The target is a YCII-related domain-containing protein from Solirubrobacterales.

Target sequence: MPSFLFSFRAPRDYAPTADTRADWNGFFQGLSPHLEDIGNPIFSRQSVGETGGATVLGGYTLINAGSLEEARELAAGCPLVTRGGGVEIGEITPLSEMPGATRAGSQTTTA

Starting nanobody, numbered sequentially along the chain: EVQLVESGGGLVQAGGSLRLSCVASGITDPIIKAAWYRQPPGNERDWVATIDLKKTTYADSVKGRFTVSRDNAKNTLYLQMNSLEPEDTATYYCWDVMDRIWGQGTLVTVSS

Folding the sequences together gives this model.
């Protein structure tokens, strides 16, 4: 089953509250059947090169889903979406599918 | 304000067992991700175990002897410690990863 990175993008002034904690709890509970790695929050960050925008990297989660559209539907419940942030979603390419990355006969390489 | 209070520490003979508790207050929702650490006398804090919604993971030194669990209805995390060794002597702390909150710690002393 394909893996997806949820990269959580928080507004620069994001601050946790009791309401945000409740919303995150509900979000992760709903993700539970799909969780590969719940991940961690990110509080310390630096940038090299252009990573601009109104939001900052706030954390990550890895999930399994049948498609990018399903992953997008799962991400729609993220508490940041209604608070000036959001989720950047990437489908993780397995090594066995990368051009020139795998030898013939090896089809078990995972991302 | 979220607060964590550990309990259940004490003196135990080698080979014995203890169950530590970590009670979270000031919240109504379960802790999403937590960890146990320990600080042996005169040393730095060492990671012991992690629990999230899906899985548990353990330091090699405690695998097979320690089990982390939770009771979400009580907002309580547990560390079951079996086959204790003198090297397990430490102050044990729970850590709420998402809120970045430490407990005050509970002392475990394992005698020979």
């Amino acid at each position: 089953m394909p893996s997806f990175l949820f990269s959580f993008r928080a507004p620069r002034d994001y601050a946790p509250t009791a309401d945000t904690r409740a919303d995150w709890n509900g979000f992760f509970q709903g993700l539970s059947p799909h969780l590969e790695d719940i991940g961690n929050p990110i509080f310390s960050r630096q940038s090299v090169g252009e990573t601009g925008g109104a939001t900052v990297l706030g954390g990550y989660t890895l999930i399994n889903a049948g498609s990018l559209e399903e992953a997008r539907e799962l991400a729609a419940g993220c508490p940041l979406v209604t608070r000036g942030g959001g989720v950047e979603i990437g489908e993780i390419t397995p090594l066995s599918e990368m051009p020139g990355a795998t030898r013939a006969g090896s089809q078990t390489t995972t991302a | 304000e979220v607060q964590l209070v550990e309990s259940g520490g004490g003196l135990v003979q080698a080979g014995g067992s203890l169950r530590l508790s970590c009670v979270a207050s000031g919240i109504t929702d379960p802790i999403i991700k937590a960890a146990w650490y320990r600080q042996p006398p005169g040393n730095e804090r060492d990671w012991v175990a992690t629990i999230d919604l899906k899985k548990t993971t353990y330091a090699d030194s405690v695998k097979g002897r320690f089990t982390v669990s939770r009771d979400n209805a009580k907002n309580t995390l547990y560390l079951q410690m079996n086959s204790l060794e003198p090297e397990d002597t430490a102050t044990y702390y729970c850590w709420d990863v998402m809120d970045r909150i430490w407990g005050q710690g509970t002392l475990v002393t394992v005698s020979s």

Every structure and binding outcome here comes from computation, not from experiment.

## Design 1: positions 32 and 99

Binder isoleucine 32 changes to tyrosine and aspartate 99 to tryptophan. Ile32, in CDR1, rests against the target's helical Trp24, Asn25 and Phe28, while Asp99, in CDR3, forms a salt bridge with target Arg21. The likely effect is that binding gets far weaker. No reliable pose emerges; added bulk, lost charge or both could be responsible.

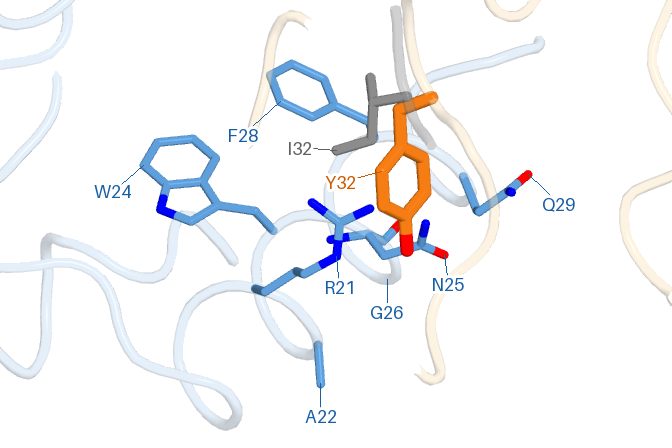
Isoleucine 32 to tyrosine, overlaid on the earlier pose near target Trp24, Asn25 and Phe28, with the old side chain gray, the new one orange and target residues blue. Dashes in these pictures mark polar contacts in a single prediction; the text goes by what most predictions agree on, which may be fewer bonds.

## Design 2: position 100

Arginine 100, a CDR3 residue lying against target Phe43, becomes phenylalanine. In silico, affinity declines relative to the running best, still the starting nanobody. The new ring also meets Phe43, and the binder gains contacts elsewhere, so the contacts do not explain the decline.

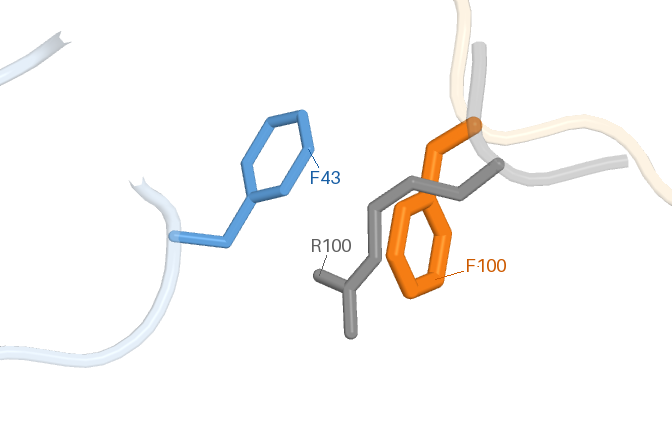
Arginine 100 to phenylalanine, beside target Phe43.

## Design 3: positions 53 and 98

Leucine 53 changes to methionine and methionine 98 to isoleucine. Leu53, in CDR2, touches target Phe28, Gln29 and Ile38; Met98 touches target Pro41. The predicted consequence is strengthened binding, and both replacements carry forward.

Met53 keeps those partners and adds target Leu35, while Ile98 switches to target Arg21 and Trp24. Binder Lys55 gains a salt bridge with target Asp37, and binder Trp95 reaches target Phe43. Better hydrophobic fit is plausible, though neither replacement can be credited alone.

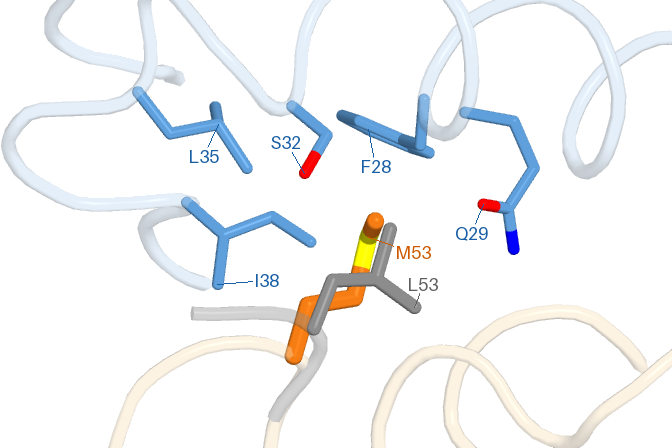
Leucine 53 to methionine, among target Phe28, Gln29, Leu35 and Ile38.

## Design 4: positions 96 and 99

Aspartate 96 becomes glycine and aspartate 99 becomes leucine. Both original residues form salt bridges with target Arg21. What the pair produces in the model is much weaker binding. The nanobody finds no dependable pose, probably because Arg21 loses both acidic partners, although glycine may also loosen CDR3.

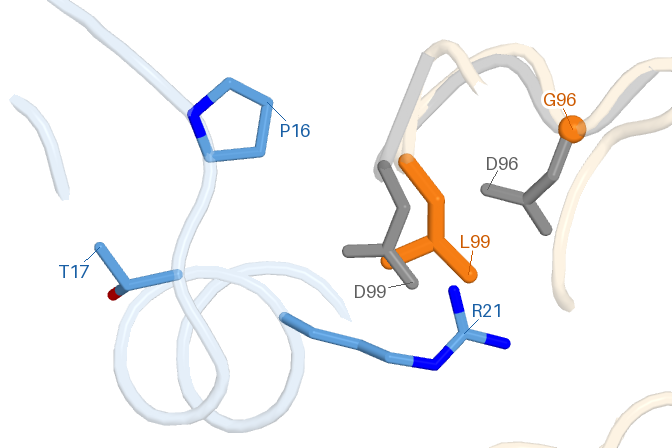
Aspartate 96 to glycine and aspartate 99 to leucine, overlaid on the earlier pose near target Arg21.

## Design 5: positions 27 and 100

Isoleucine 27 changes to leucine and arginine 100 to isoleucine. Ile27 touches target Arg21, and Arg100 now spans target Tyr14, Pro16 and Phe43. According to the prediction, the binder becomes far worse at holding the target.

Leu27 still touches Arg21, but Ile100 retains only Phe43, and binder Lys55 loses its salt bridge. Shorter reach at position 100 may contribute.

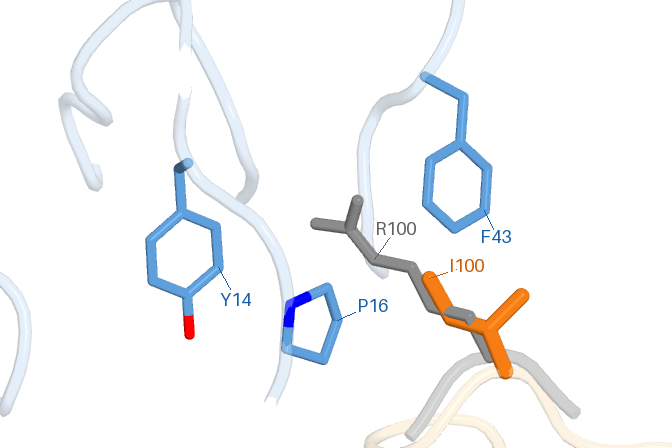
Arginine 100 to isoleucine, near target Tyr14, Pro16 and Phe43.

## Design 6: position 100

Arginine 100, with those same three partners, becomes lysine. On a quick computational pass, this seems to hurt binding. Lys100 keeps only target Phe43, and binder Trp95 and Ile98 lose contacts too. Positive charge alone appears insufficient; arginine's long reach and flat guanidinium group may suit these ring-bearing target residues.

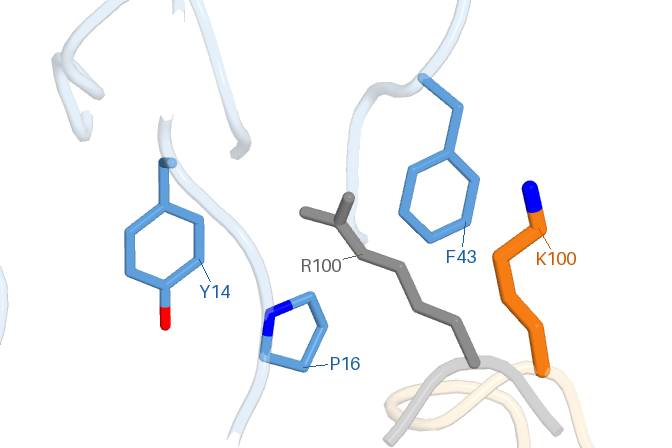
Arginine 100 to lysine, near target Tyr14, Pro16 and Phe43.

## Design 7: position 29

Aspartate 29, a CDR1 residue touching target Asn25, changes to glutamate. Binding is expected to get stronger, and Glu29 joins the running best. It touches target Ala22 as well as Asn25, suggesting that the extra methylene covers more of the helix. An unfavorable approach between binder Asp52 and target Asp37 also disappears in this model.

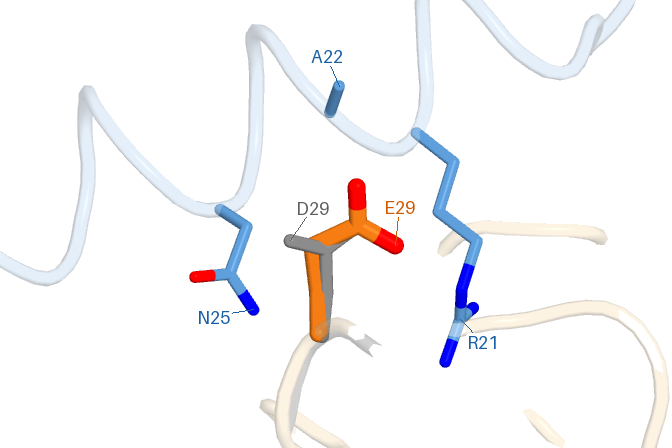
Aspartate 29 to glutamate, beside target Arg21, Ala22 and Asn25.

## Design 8: positions 27 and 54

Isoleucine 27 becomes threonine and lysine 54 becomes isoleucine. Ile27 touches target Arg21; Lys54 hydrogen-bonds to the backbone of target Ser32 and leans on target Leu35. In silico, affinity improves over the running best, so both replacements are kept.

Thr27 stays against Arg21, while Ile54 gives up the hydrogen bond and lies against target Leu35 and Asp37. Binder Glu29 and Pro30 gain backbone hydrogen bonds with Arg21. A closer-seated CDR1, nonpolar contact in CDR2 or both may account for the gain.

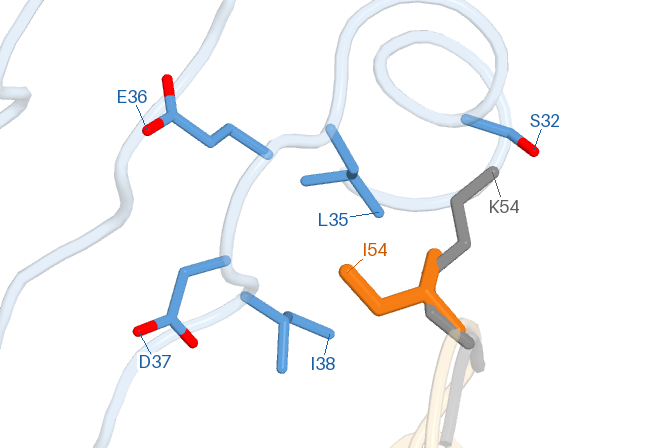
Lysine 54 to isoleucine, near target Ser32, Leu35 and Asp37.

## Design 9: positions 27 and 99

Threonine 27 changes to leucine and aspartate 99 to alanine. Both originals touch target Arg21, Asp99 through a salt bridge. The computed consequence is weakened binding. Both new residues still meet Arg21, but alanine cannot pair with its charge. That is a likely cost, though Leu27 may share the responsibility.

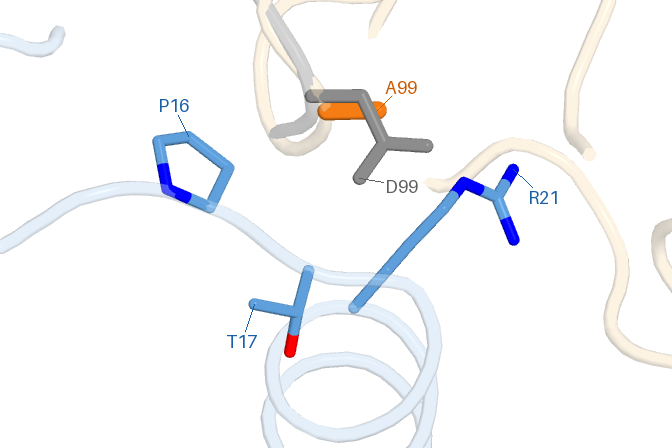
Aspartate 99 to alanine, near target Pro16, Thr17 and Arg21.

## Design 10: positions 52 and 54

Aspartate 52 becomes leucine and isoleucine 54 becomes threonine. Asp52 touches target Ile38 and again sits close to the like-charged target Asp37; Ile54 touches target Leu35 and Asp37. What these replacements are predicted to produce is weaker binding.

Leu52 meets target Phe28, Leu35 and Ile38, but Thr54 makes no lasting contact, and binder Lys33 loses its hydrogen bonds to target Gly39 and Asn40. These losses apparently outweigh any relief of charge repulsion.

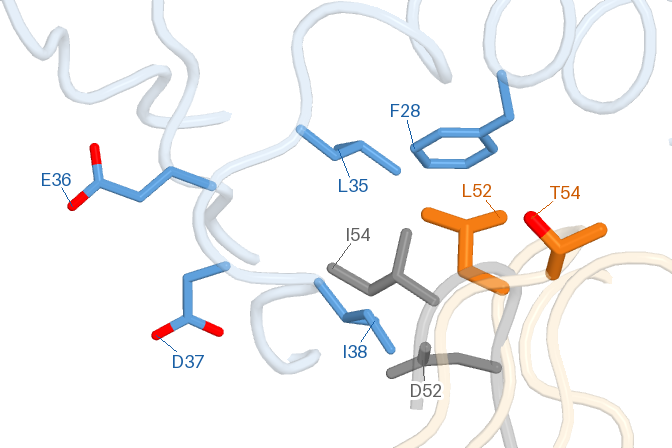
Aspartate 52 to leucine and isoleucine 54 to threonine, near target Phe28, Leu35, Asp37 and Ile38.

## Design 11: position 98

Isoleucine 98, which rests on target Arg21 and Trp24, changes to asparagine. According to the prediction, this makes the binder much worse at holding the target. Asn98 only grazes target Pro16 and Phe28, and binder Arg100 loses target Tyr14. A polar amide is probably a poor substitute for hydrocarbon against the tryptophan ring.

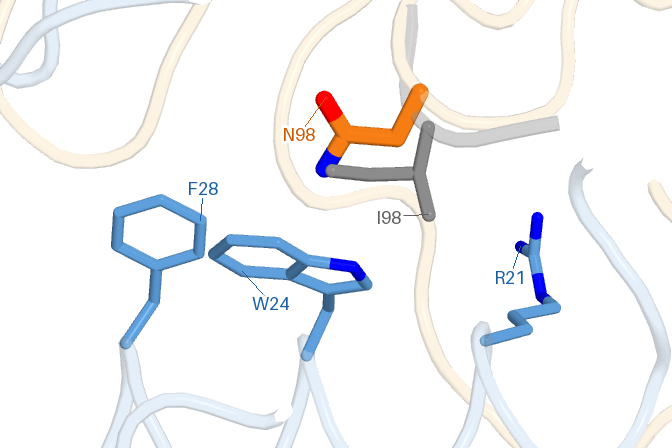
Isoleucine 98 to asparagine, near target Arg21, Trp24 and Phe28.

## Design 12: position 29

Glutamate 29 becomes isoleucine. Glu29 lies against target Arg21, Ala22 and Asn25 and makes a backbone hydrogen bond with Arg21. At a glance, the modelled change seems binding-neutral, and the running best keeps glutamate. Ile29 preserves all those contacts, suggesting that covering the helix matters more here than charge.

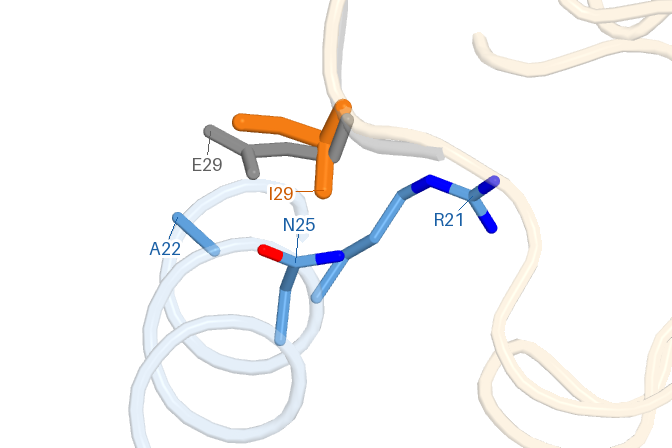
Glutamate 29 to isoleucine, beside target Arg21, Ala22 and Asn25.

## Design 13: positions 27 and 100

Threonine 27, against target Arg21, changes to aspartate, and arginine 100, against target Tyr14, Pro16 and Phe43, to isoleucine. The likely effect is that binding gets far weaker.

Asp27 adds a salt bridge with Arg21, but binder Pro30 and Ile98 lose their contacts with that residue, and Ile100 again holds only Phe43. The resemblance to design 5 points toward Ile100, without isolating it.

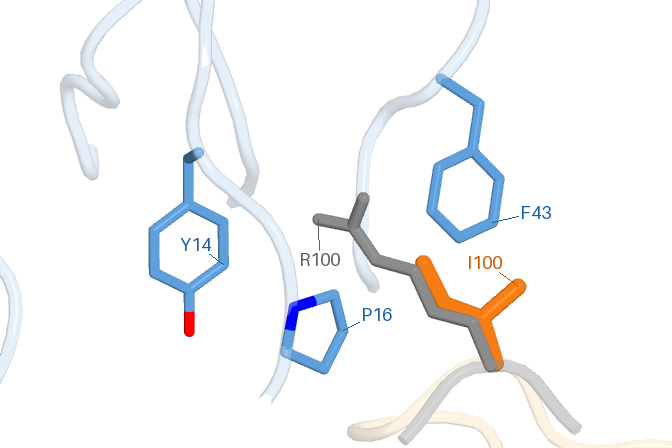
Arginine 100 to isoleucine, near target Tyr14, Pro16 and Phe43.

## Design 14: position 98

Isoleucine 98, against target Arg21 and Trp24, becomes valine. In silico, affinity is on par with the running best, which retains isoleucine. Val98 loses Arg21 but keeps Trp24. Taken with the asparagine result, this suggests that nonpolar contact with Trp24 is the position's main contribution.

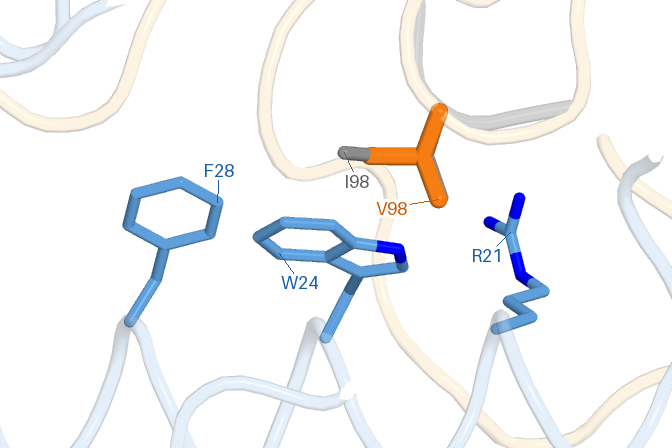
Isoleucine 98 to valine, near target Arg21, Trp24 and Phe28.

## Design 15: positions 30 and 99

Proline 30 changes to leucine and aspartate 99 to glutamate. Pro30 makes backbone hydrogen bonds with target Arg21 and Asn25, and Asp99 forms its salt bridge with Arg21. The predicted consequence is greatly weakened binding.

Glu99 keeps the salt bridge, but Leu30 bonds only to Asn25. Binder Thr27 loses its contact with Arg21, and Glu29 its hydrogen bond. Proline's rigidity may hold CDR1 in place, or the longer acid may displace Arg21.

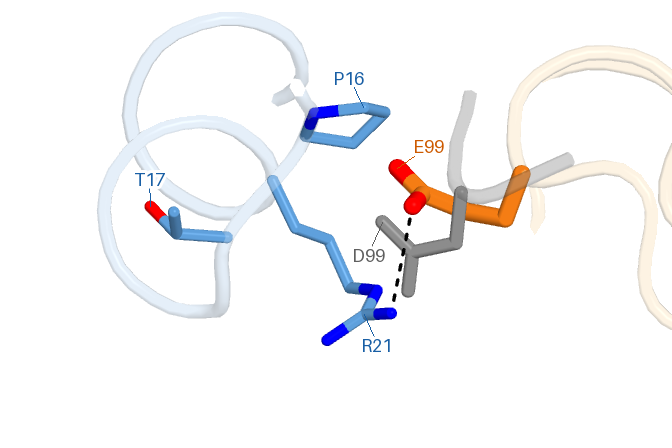
Aspartate 99 to glutamate, near target Pro16, Thr17 and Arg21.

## Design 16: positions 52 and 99

Aspartate 52, beside target Asp37 and Ile38, becomes leucine, and aspartate 99, paired with target Arg21, becomes tyrosine. What this produces in the model is far weaker binding. No trustworthy pose is found. Since design 10 retains a pose with Leu52, the bulky, uncharged Tyr99 is the likelier cause.

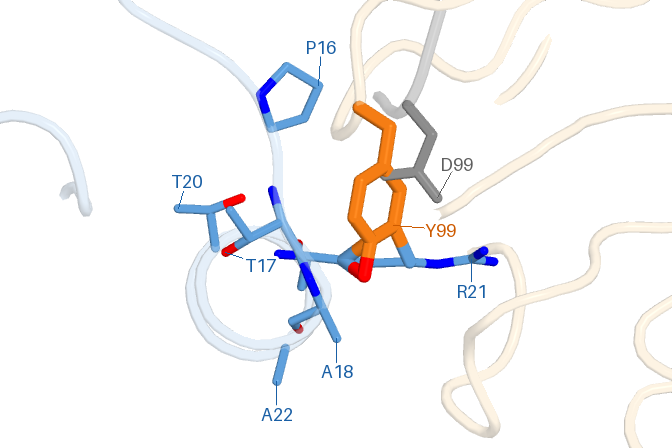
Aspartate 99 to tyrosine, overlaid on the earlier pose near target Pro16, Thr17 and Arg21.

## What the predictions favor

The best overall is design 8, which carries Thr27, Glu29, Met53, Ile54 and Ile98. Its interface is confidently modelled, and its predicted binding is far stronger than the starting nanobody's.

Final sequence: EVQLVESGGGLVQAGGSLRLSCVASGTTEPIIKAAWYRQPPGNERDWVATIDMIKTTYADSVKGRFTVSRDNAKNTLYLQMNSLEPEDTATYYCWDVIDRIWGQGTLVTVSS

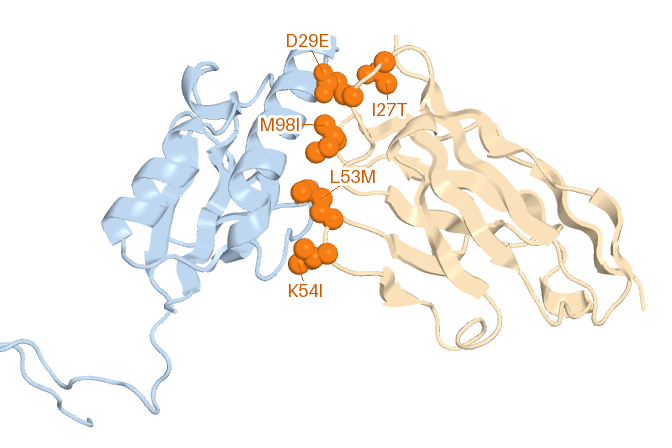
The final complex, with the target pale blue, the binder pale orange and side chains that differ from the start as orange spheres.

The predictions favor surrounding target Arg21 with binder Asp96 and Asp99 for charge pairing, Thr27 alongside, and backbone hydrogen bonds from position 29 and Pro30. Glutamate or isoleucine suits position 29.

Elsewhere they favor nonpolar side chains: isoleucine or valine at 98 against target Trp24, Met53 among target Phe28, Leu35 and Ile38, and Ile54 on Leu35. Binder Arg100 spans the target's Tyr14, Pro16 and Phe43, while binder Lys33 and Lys55 supply polar links to the target loop from Asp37 to Asn40.

They disfavor asparagine at 98 and every tested substitute for Arg100. Replacing Asp99 also looks costly, especially with a large uncharged residue, although it is only ever changed alongside another position.